Tuning a minibinder against Pedobacter TonB

A tyrosine on a short stretch of helix is the landmark of this site on the energy transducer TonB from Pedobacter. It lies beside a set of strands that offer both hydrophobic side chains and exposed backbone, and a 63-residue minibinder was modelled across that surface. All structures and binding effects described here were predicted by computation, and none was measured at the bench.

Target sequence: MKYLIFALCFIGIILFKKDSEAQQAPCEKYYDKTMRSFVYTSVDEMPEYPGGYGNFSSFFATRVKYDTSNSETLQGKVTLVFIVDTLGNVRNAGIYKKLAKDNSRLEKEYLSVLTKTLKWKPGRCNGKKVPVRFIAPFLINLQK

Starting binder: QSLASIVAEKLGDYIDENPDNEAIKSLAFSYIKLFEDDEVDDEEAPAMRIQFESQVDDIKKSQ

Predicted starting complex, target first:
């Protein structure tokens, strides 16, 4: 009788955990006309930059040239959007919700530096390499 | 209250829970600002949250 009581408690825990995991997003995708392929917005394994995301962000910190000639501070934000393809290359880069003609000088500098970043480890869904839409927001607060 | 606003509030927990991790805090602030300033669609917000959480894990793994 002791083992039956423990078994019922154990079964209850398992069922409860299954219900709490139902919120995980599946592999979601859209058709990208420029890529002429499906591009994923939600994946099992995200693309990874060599040495981690901290290396990615610091690559910009060491290479972006800021114009502070007329200001004691520079404040801004830059939100990069790009696709990491199945080879780990950055494709179709831009600024989130902006047309290229509307890009600021700082945004153009970030996009330029992005072209010099290292190759990524590609993302995966169901064991298969897939192209992934990646969003990288940056807050900038520089002082002279 | 939009889904993006709800997600932004949850990202504040990462700042409070990681007081000594400047990389995680910086990333969380950047995402919070994105959600607050840009009109992130309710359809995009869950995917952006998943991406943020994955990058937090990647930062911790790399340190």
């Amino acid at each position: 009788m002791k083992y039956l009581i423990f078994a019922l408690c154990f079964i209850g825990i398992i069922l409860f955990k299954k219900d709490s995991e139902a919120q995980q997003a599946p592999c979601e995708k859209y058709y990208d006309k420029t890529m002429r392929s499906f591009v994923y917005t939600s994946v099992d394994e995200m693309p990874e930059y060599p040495g981690g995301y901290g290396n990615f962000s610091s690559f910009f910190a060491t290479r972006v040239k800021y114009d502070t000639s007329n200001s004691e501070t520079l404040q801004g934000k830059v939100t990069l959007v790009f696709i990491v393809d199945t080879l780990g290359n950055v494709r179709n880069a831009g600024i989130y919700k902006k047309l290229a003609k509307d890009n600021s000088r700082l945004e153009k500098e970030y996009l330029s530096v992005l072209t010099k970043t290292l190759k990524w480890k590609p993302g995966r869904c169901n064991g298969k390499k897939v192209p992934v839409r990646f969003i990288a927001p940056f807050l900038i607060n520089l002082q002279k | 209250q939009s889904l993006a606003s709800i997600v932004a509030e949850k990202l504040g927990d990462y700042i409070d829970e990681n007081p000594d991790n400047e990389a995680i805090k910086s990333l969380a602030f950047s995402y919070i600002k994105l959600f607050e300033d840009d009109e992130v669609d309710d359809e995009e917000a869950p995917a952006m949250r998943i991406q943020f959480e994955s990058q937090v894990d990647d930062i911790k793994k790399s340190q």

In the starting model, the binder's helix 2 ran along target P137, F138 and L139, and the acidic loop after it met target K77, Y96 and K97. Helix 3 crossed target I135, F134 and M46 on its way to the landmark Y53 and nearby E48. Every mutation below was made in the binder, on the running best.

1. Once E39K and Q51L were introduced, the predicted interaction weakened. In helix 3, Q51 had rested against target M46, F134 and I135 and hydrogen bonded to the I135 backbone. Leucine cannot make that side-chain bond, and it lay against target P137 in a changed binding pose. In the loop, position 39 switched its backbone hydrogen bond from target K97 to K77. Either mutation could have driven the shift.

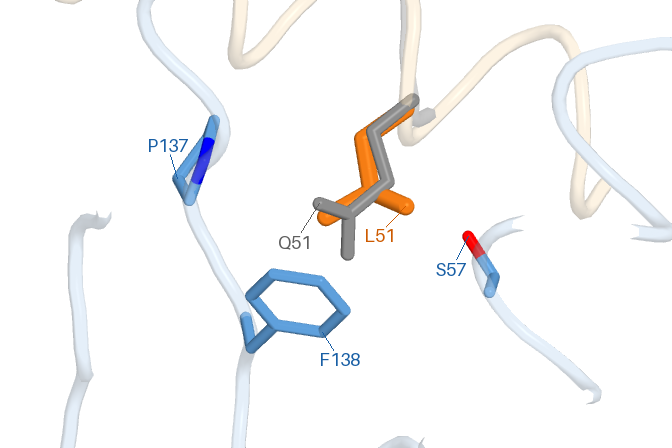
Q51L near target S57, P137 and F138, with the old binder laid onto the new pose, the old side chain in gray, the new one in orange and target residues in blue. The close-ups each come from a single predicted structure, whose polar contacts are dashed; a bond that most other predictions lack is treated as absent in the text.

2. The L34A and D38W variant lost predicted affinity. L34 in helix 2 had contacted target T79, Y96 and P137, whereas alanine reached only P137. Loop residue D38 gave up a salt bridge to target K77 and contact with Y96, while the tryptophan merely grazed K97. Binder E39 picked up a bridge to K77, apparently too little to make up for the losses.

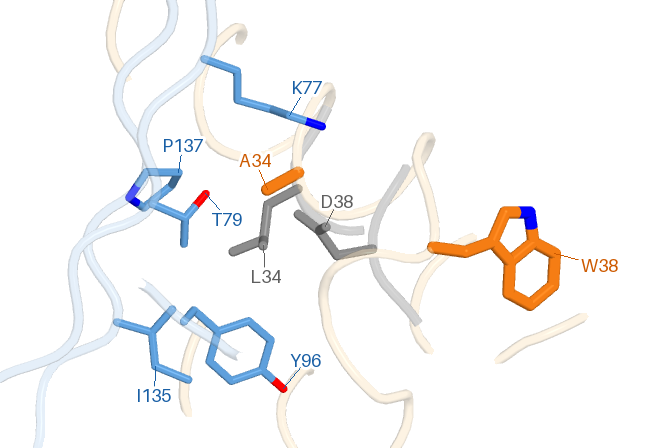
L34A and D38W with target K77, T79, Y96, I135 and P137.

3. With S30D and E44N, computed binding came out far weaker than for the running best. S30 in helix 2 had sat against target P137 and F138 and hydrogen bonded to the L139 backbone. E44 in helix 3 had made a hydrogen bond to target Y96 and a salt bridge to R133. The variant could not be placed reliably, so there were no new contacts to read. Adding a charge beside hydrophobic residues and removing a paired charge were both plausible costs.

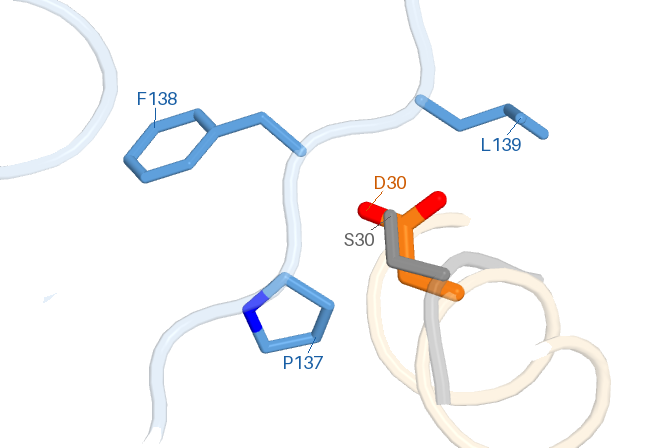
S30D with target P137, F138 and L139.

4. Taken alone, S62Y was predicted to bind the target more tightly than the running best. The serine, near the end of helix 3, had only brushed target G51 and G52. Tyrosine lay against both glycines and target E48, and hydrogen bonded to E48 as well. Glycines leave the backbone uncovered, which probably gave the flat ring a good resting surface. S62Y was carried forward.

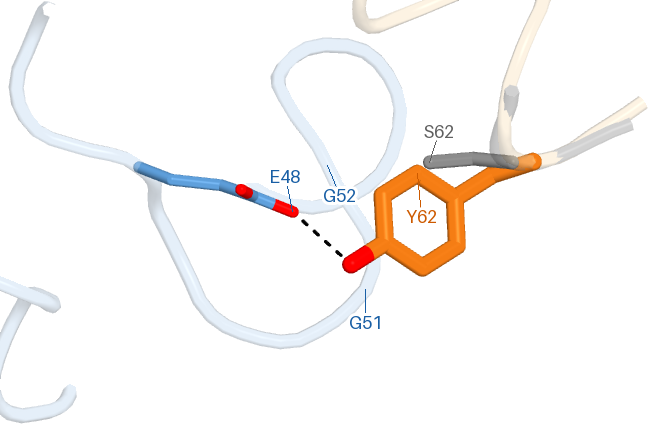
S62Y with target E48, G51 and G52.

5. Together, E39G and A47I made the binder a better predicted partner for the target. Glycine kept the loop's backbone hydrogen bond to target K97, and isoleucine in helix 3 contacted target T41 as alanine had. Binder D41 lost its salt bridge to K97, so the contacts did not readily explain the gain. A more flexible loop or fuller coverage of T41 may have helped, but neither mutation was tested alone. Both joined the running best.

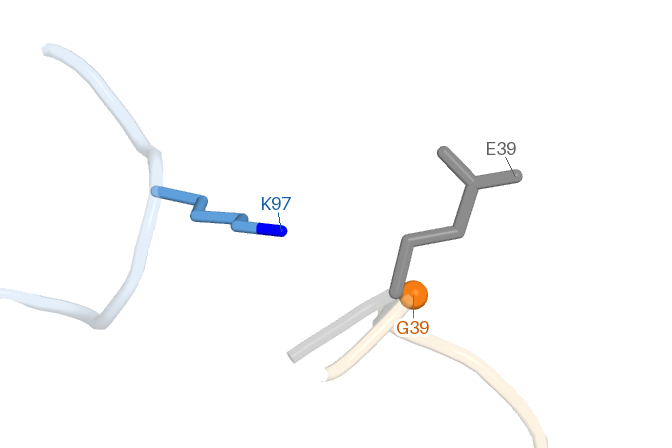
E39G with target K97.

6. The binder was next modified through I47T and K61I, and its modelled affinity fell. Threonine stayed against target T41 and added hydrogen bonding to Q24. Farther along helix 3, K61 lost its salt bridge to target E48, and isoleucine found no lasting partner. Binder Y62 also lost its packing against E48, suggesting that the damage there outweighed the new polar contacts.

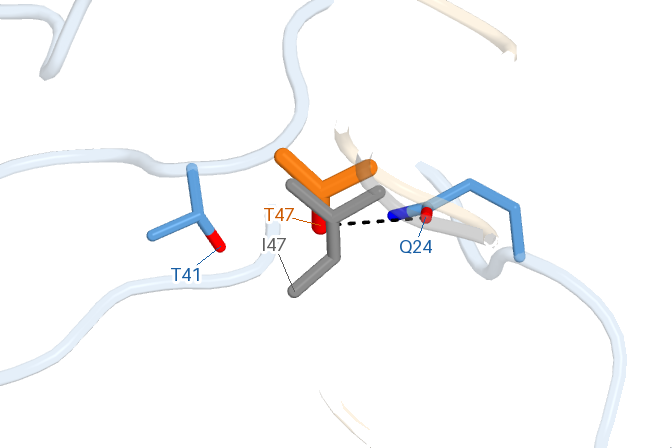
I47T with target Q24 and T41.

7. Once Q55W and K61Y were introduced into helix 3, the computed interaction weakened. Q55 had touched target Y53 and F134 while hydrogen bonding to the I135 backbone. Tryptophan extended the contact to target F56 and W120 but lost that bond. Y61 made no stable contact in place of the bridge to target E48, and binder Y62 lost its hydrogen bond to E48. The extra aromatic contact apparently did not repay these polar losses.

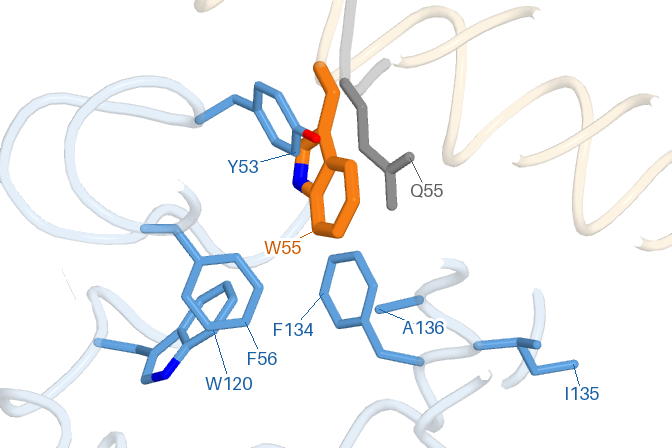
Q55W with target Y53, F56, W120, F134 and I135.

8. The F29R variant roughly kept its predicted affinity. Both phenylalanine and arginine at this helix 2 position only skimmed target L139, which probably explains why such a different side chain mattered so little. The mutation was not kept.

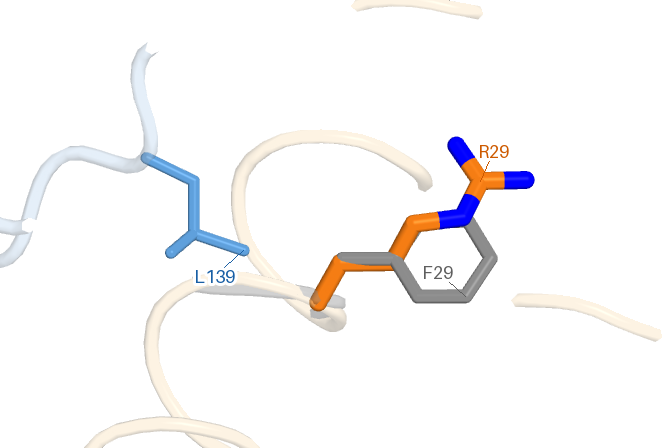
F29R with target L139.

9. With K33S and I50K, predicted binding came out about equal to the running best. Serine in helix 2 preserved the contact with target L139 and added a hydrogen bond to K77, which also formed a salt bridge with binder D37. In helix 3, I50 had leaned on target A25, whereas lysine only just reached S42. The changes may have been minor or may have cancelled, and neither was kept.

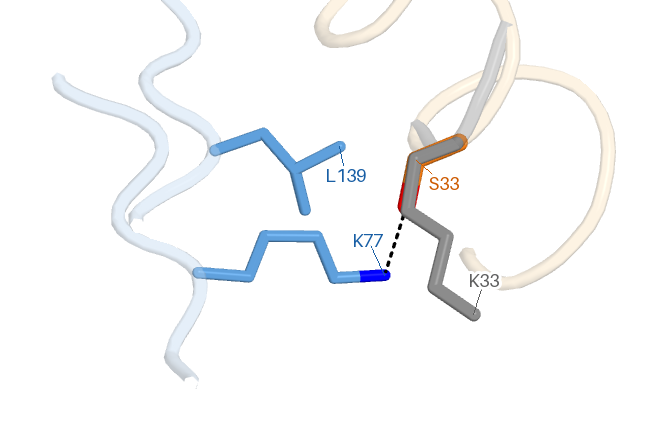
K33S with target K77 and L139.

10. Taken as a pair, K33Y and E44P were expected to leave the binder far less tightly bound than the running best. K33 had contacted target L139 and E44 had hydrogen bonded to target Y96, but no trustworthy arrangement emerged for the variant. Proline removes the carboxylate and can distort a helix. Trial 3 had also replaced E44, which cast suspicion on that position, although a second mutation was present each time.

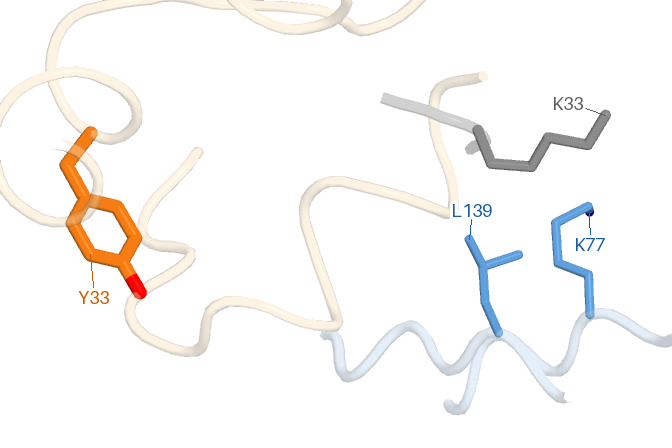
K33Y with target K77 and L139, the variant laid onto the earlier design's pose.

11. Y31W and Q55W made the design bind worse in the prediction. In helix 2, W31 kept the tyrosine's contact with target P137 and added I135. W55 again reached target F56 and W120 at the expense of the hydrogen bond to the I135 backbone. Since binder K61 was intact this time, the result pointed toward Q55W as a liability, without clearing Y31W.

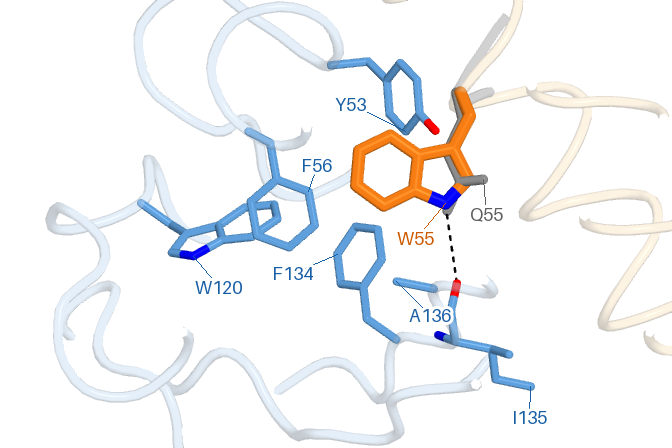
Q55W among target Y53, F56, W120, F134 and I135.

12. When the binder was modified through D58N, its computed affinity held about steady. The aspartate in helix 3 had sat close to the like charge of target E48. Asparagine hydrogen bonded to E48 and kept the bond to the target Y53 backbone. However, packing at this position diminished and binder Q55 lost its bond to target I135, perhaps offsetting the relief of repulsion. D58 stayed.

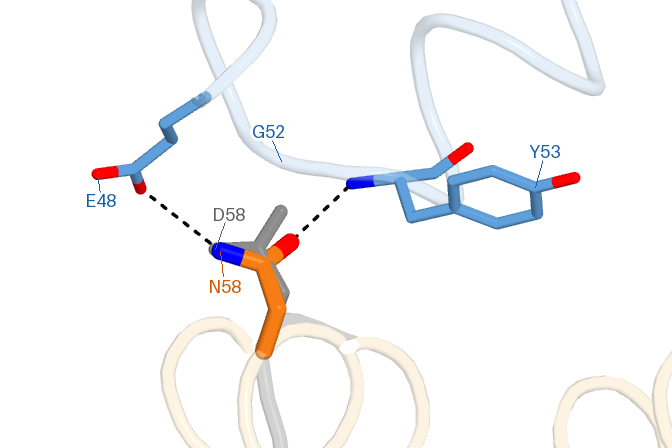
D58N with target E48, G52 and Y53.

13. Once K33S was introduced by itself, the predicted interaction persisted essentially unaltered. As in trial 9, serine touched target L139 and hydrogen bonded to K77, while binder D37 gained a salt bridge to K77. Surface polar bonds compete with water, which may be why these brought no clear benefit. The running best was unchanged.

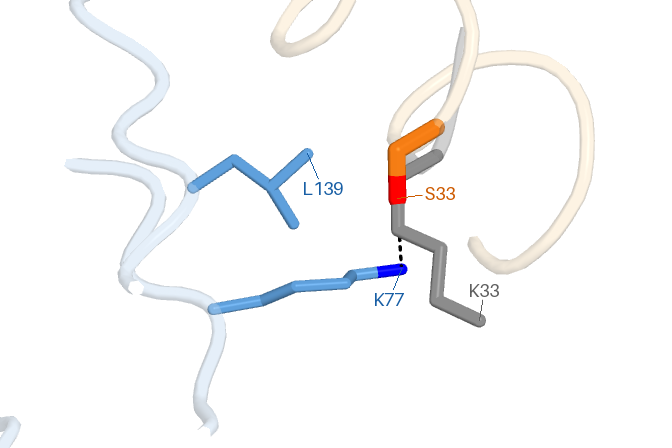
K33S beside target K77 and L139.

14. The Q51F variant lost modelled affinity. In the running best, this glutamine had touched target M46 and hydrogen bonded to the backbone of R133 and I135. Phenylalanine contacted M46, R133 and F134 but could not supply those bonds. This single mutation, consistent with Q51L in trial 1, suggested that the exposed strand backbone needed a polar partner more than a hydrophobic cover.

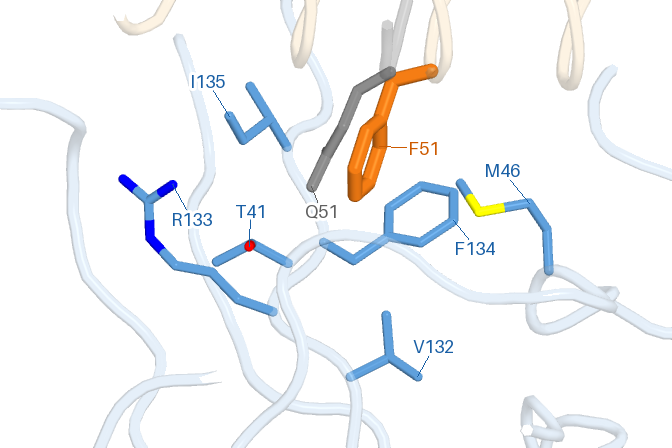
Q51F with target M46, R133, F134 and I135.

15. With F29I and I50Y, computed binding came out level with the running best. Position 29 remained at the fringe of target L139. Y50 exchanged contact with target A25 for Q24, S42 and M46, plus a hydrogen bond to the V43 backbone. Meanwhile binder S30 lost its bond to target L139, and binder Q51 its contact with M46. The interface seemed to have traded old contacts for new, and neither mutation was kept.

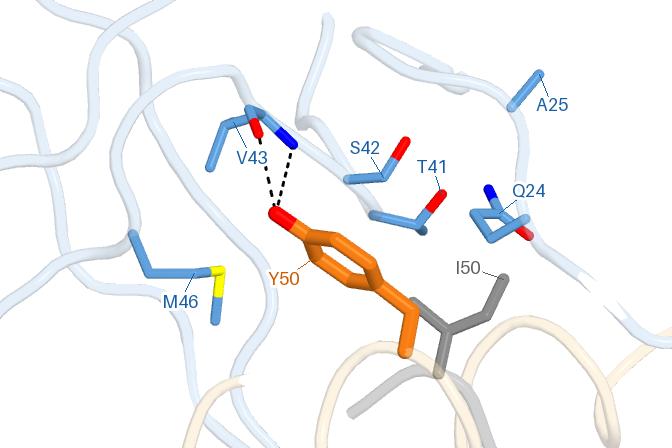
I50Y with target Q24, A25, S42, V43 and M46.

16. Taken together, F29Y and Q55R were predicted to give looser binding than the running best. Y29 was as peripheral to target L139 as the other residues tried there, making Q55R the likelier cause. Arginine kept the contacts with target Y53 and F134 and even the I135 backbone bond, and added A136. Elsewhere, hydrogen bonds from binder S30 to target L139 and from binder Y62 to target E48 disappeared, though S30 gained one to the P137 backbone. Like tryptophan, the larger side chain may have disturbed how the binder sat.

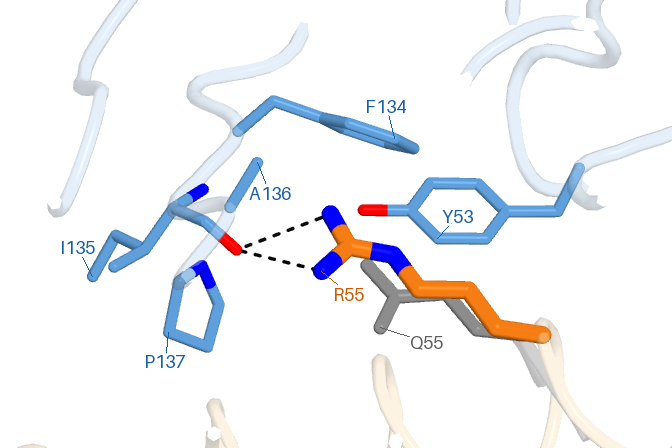
Q55R with target Y53, F134, I135, A136 and P137.

17. Y62L made the design bind far worse in the prediction. Leucine lost the tyrosine's hydrogen bond and contact with target E48, and scarcely reached G51 and G52. Along helix 3, Q55 also lost its bond to target I135, and I59 its contact with target Y53. Since serine had also fared worse than tyrosine, the ring and its hydroxyl probably helped to seat this end of the helix.

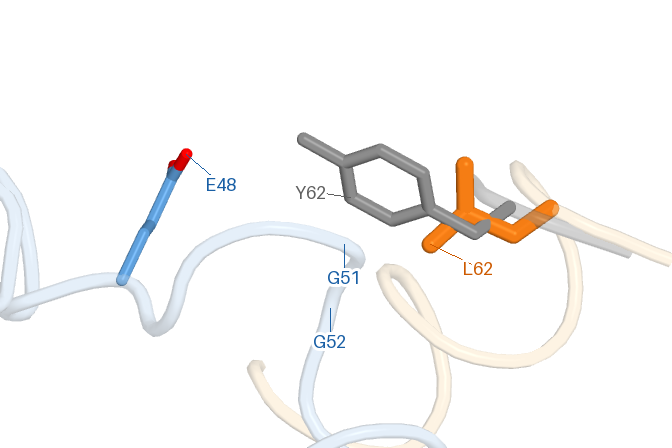
Y62L with target E48, G51 and G52.

The best design overall was the one from trial 5, carrying E39G, A47I and S62Y. It was predicted to bind far better than the starting binder, with a confidently modelled interface.

Final binder: QSLASIVAEKLGDYIDENPDNEAIKSLAFSYIKLFEDDGVDDEEAPIMRIQFESQVDDIKKYQ

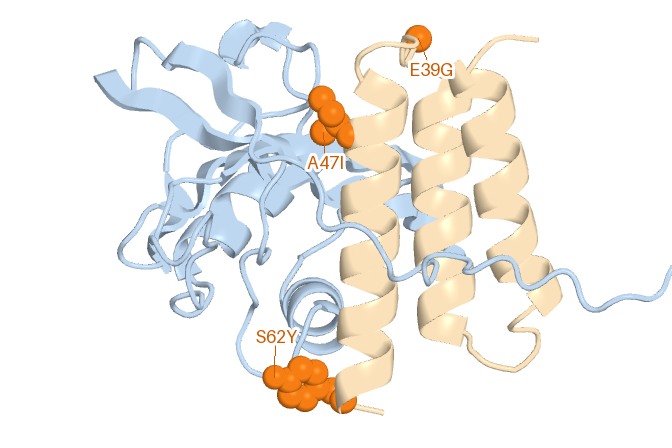
The whole final complex, with the target in pale blue, the binder in pale orange and the side chains that differ from the start as orange spheres.

For this target, the predictions most clearly favored a tyrosine at binder position 62, lying over target G51 and G52 and bonding to E48. They also favored glutamines at binder positions 51 and 55, facing the strand backbone around target I135, and G39 with I47 as a pair. Evidence from double mutations supported keeping the binder's small polar S30 by target L139, hydrophobic L34 against T79 and Y96, acidic D38 and E44 by K77 and Y96 respectively, and basic K61 opposite E48.

Binder positions 29 and 50 tolerated the substitutions tried, and K33S and D58N were likewise about neutral. The predictions disfavored hydrophobic replacements for Q51, bulkier residues at 55, leucine at 62, and the combinations that removed E44 or K61. Added contact surface did not improve predicted binding when it came at the cost of established hydrogen bonds.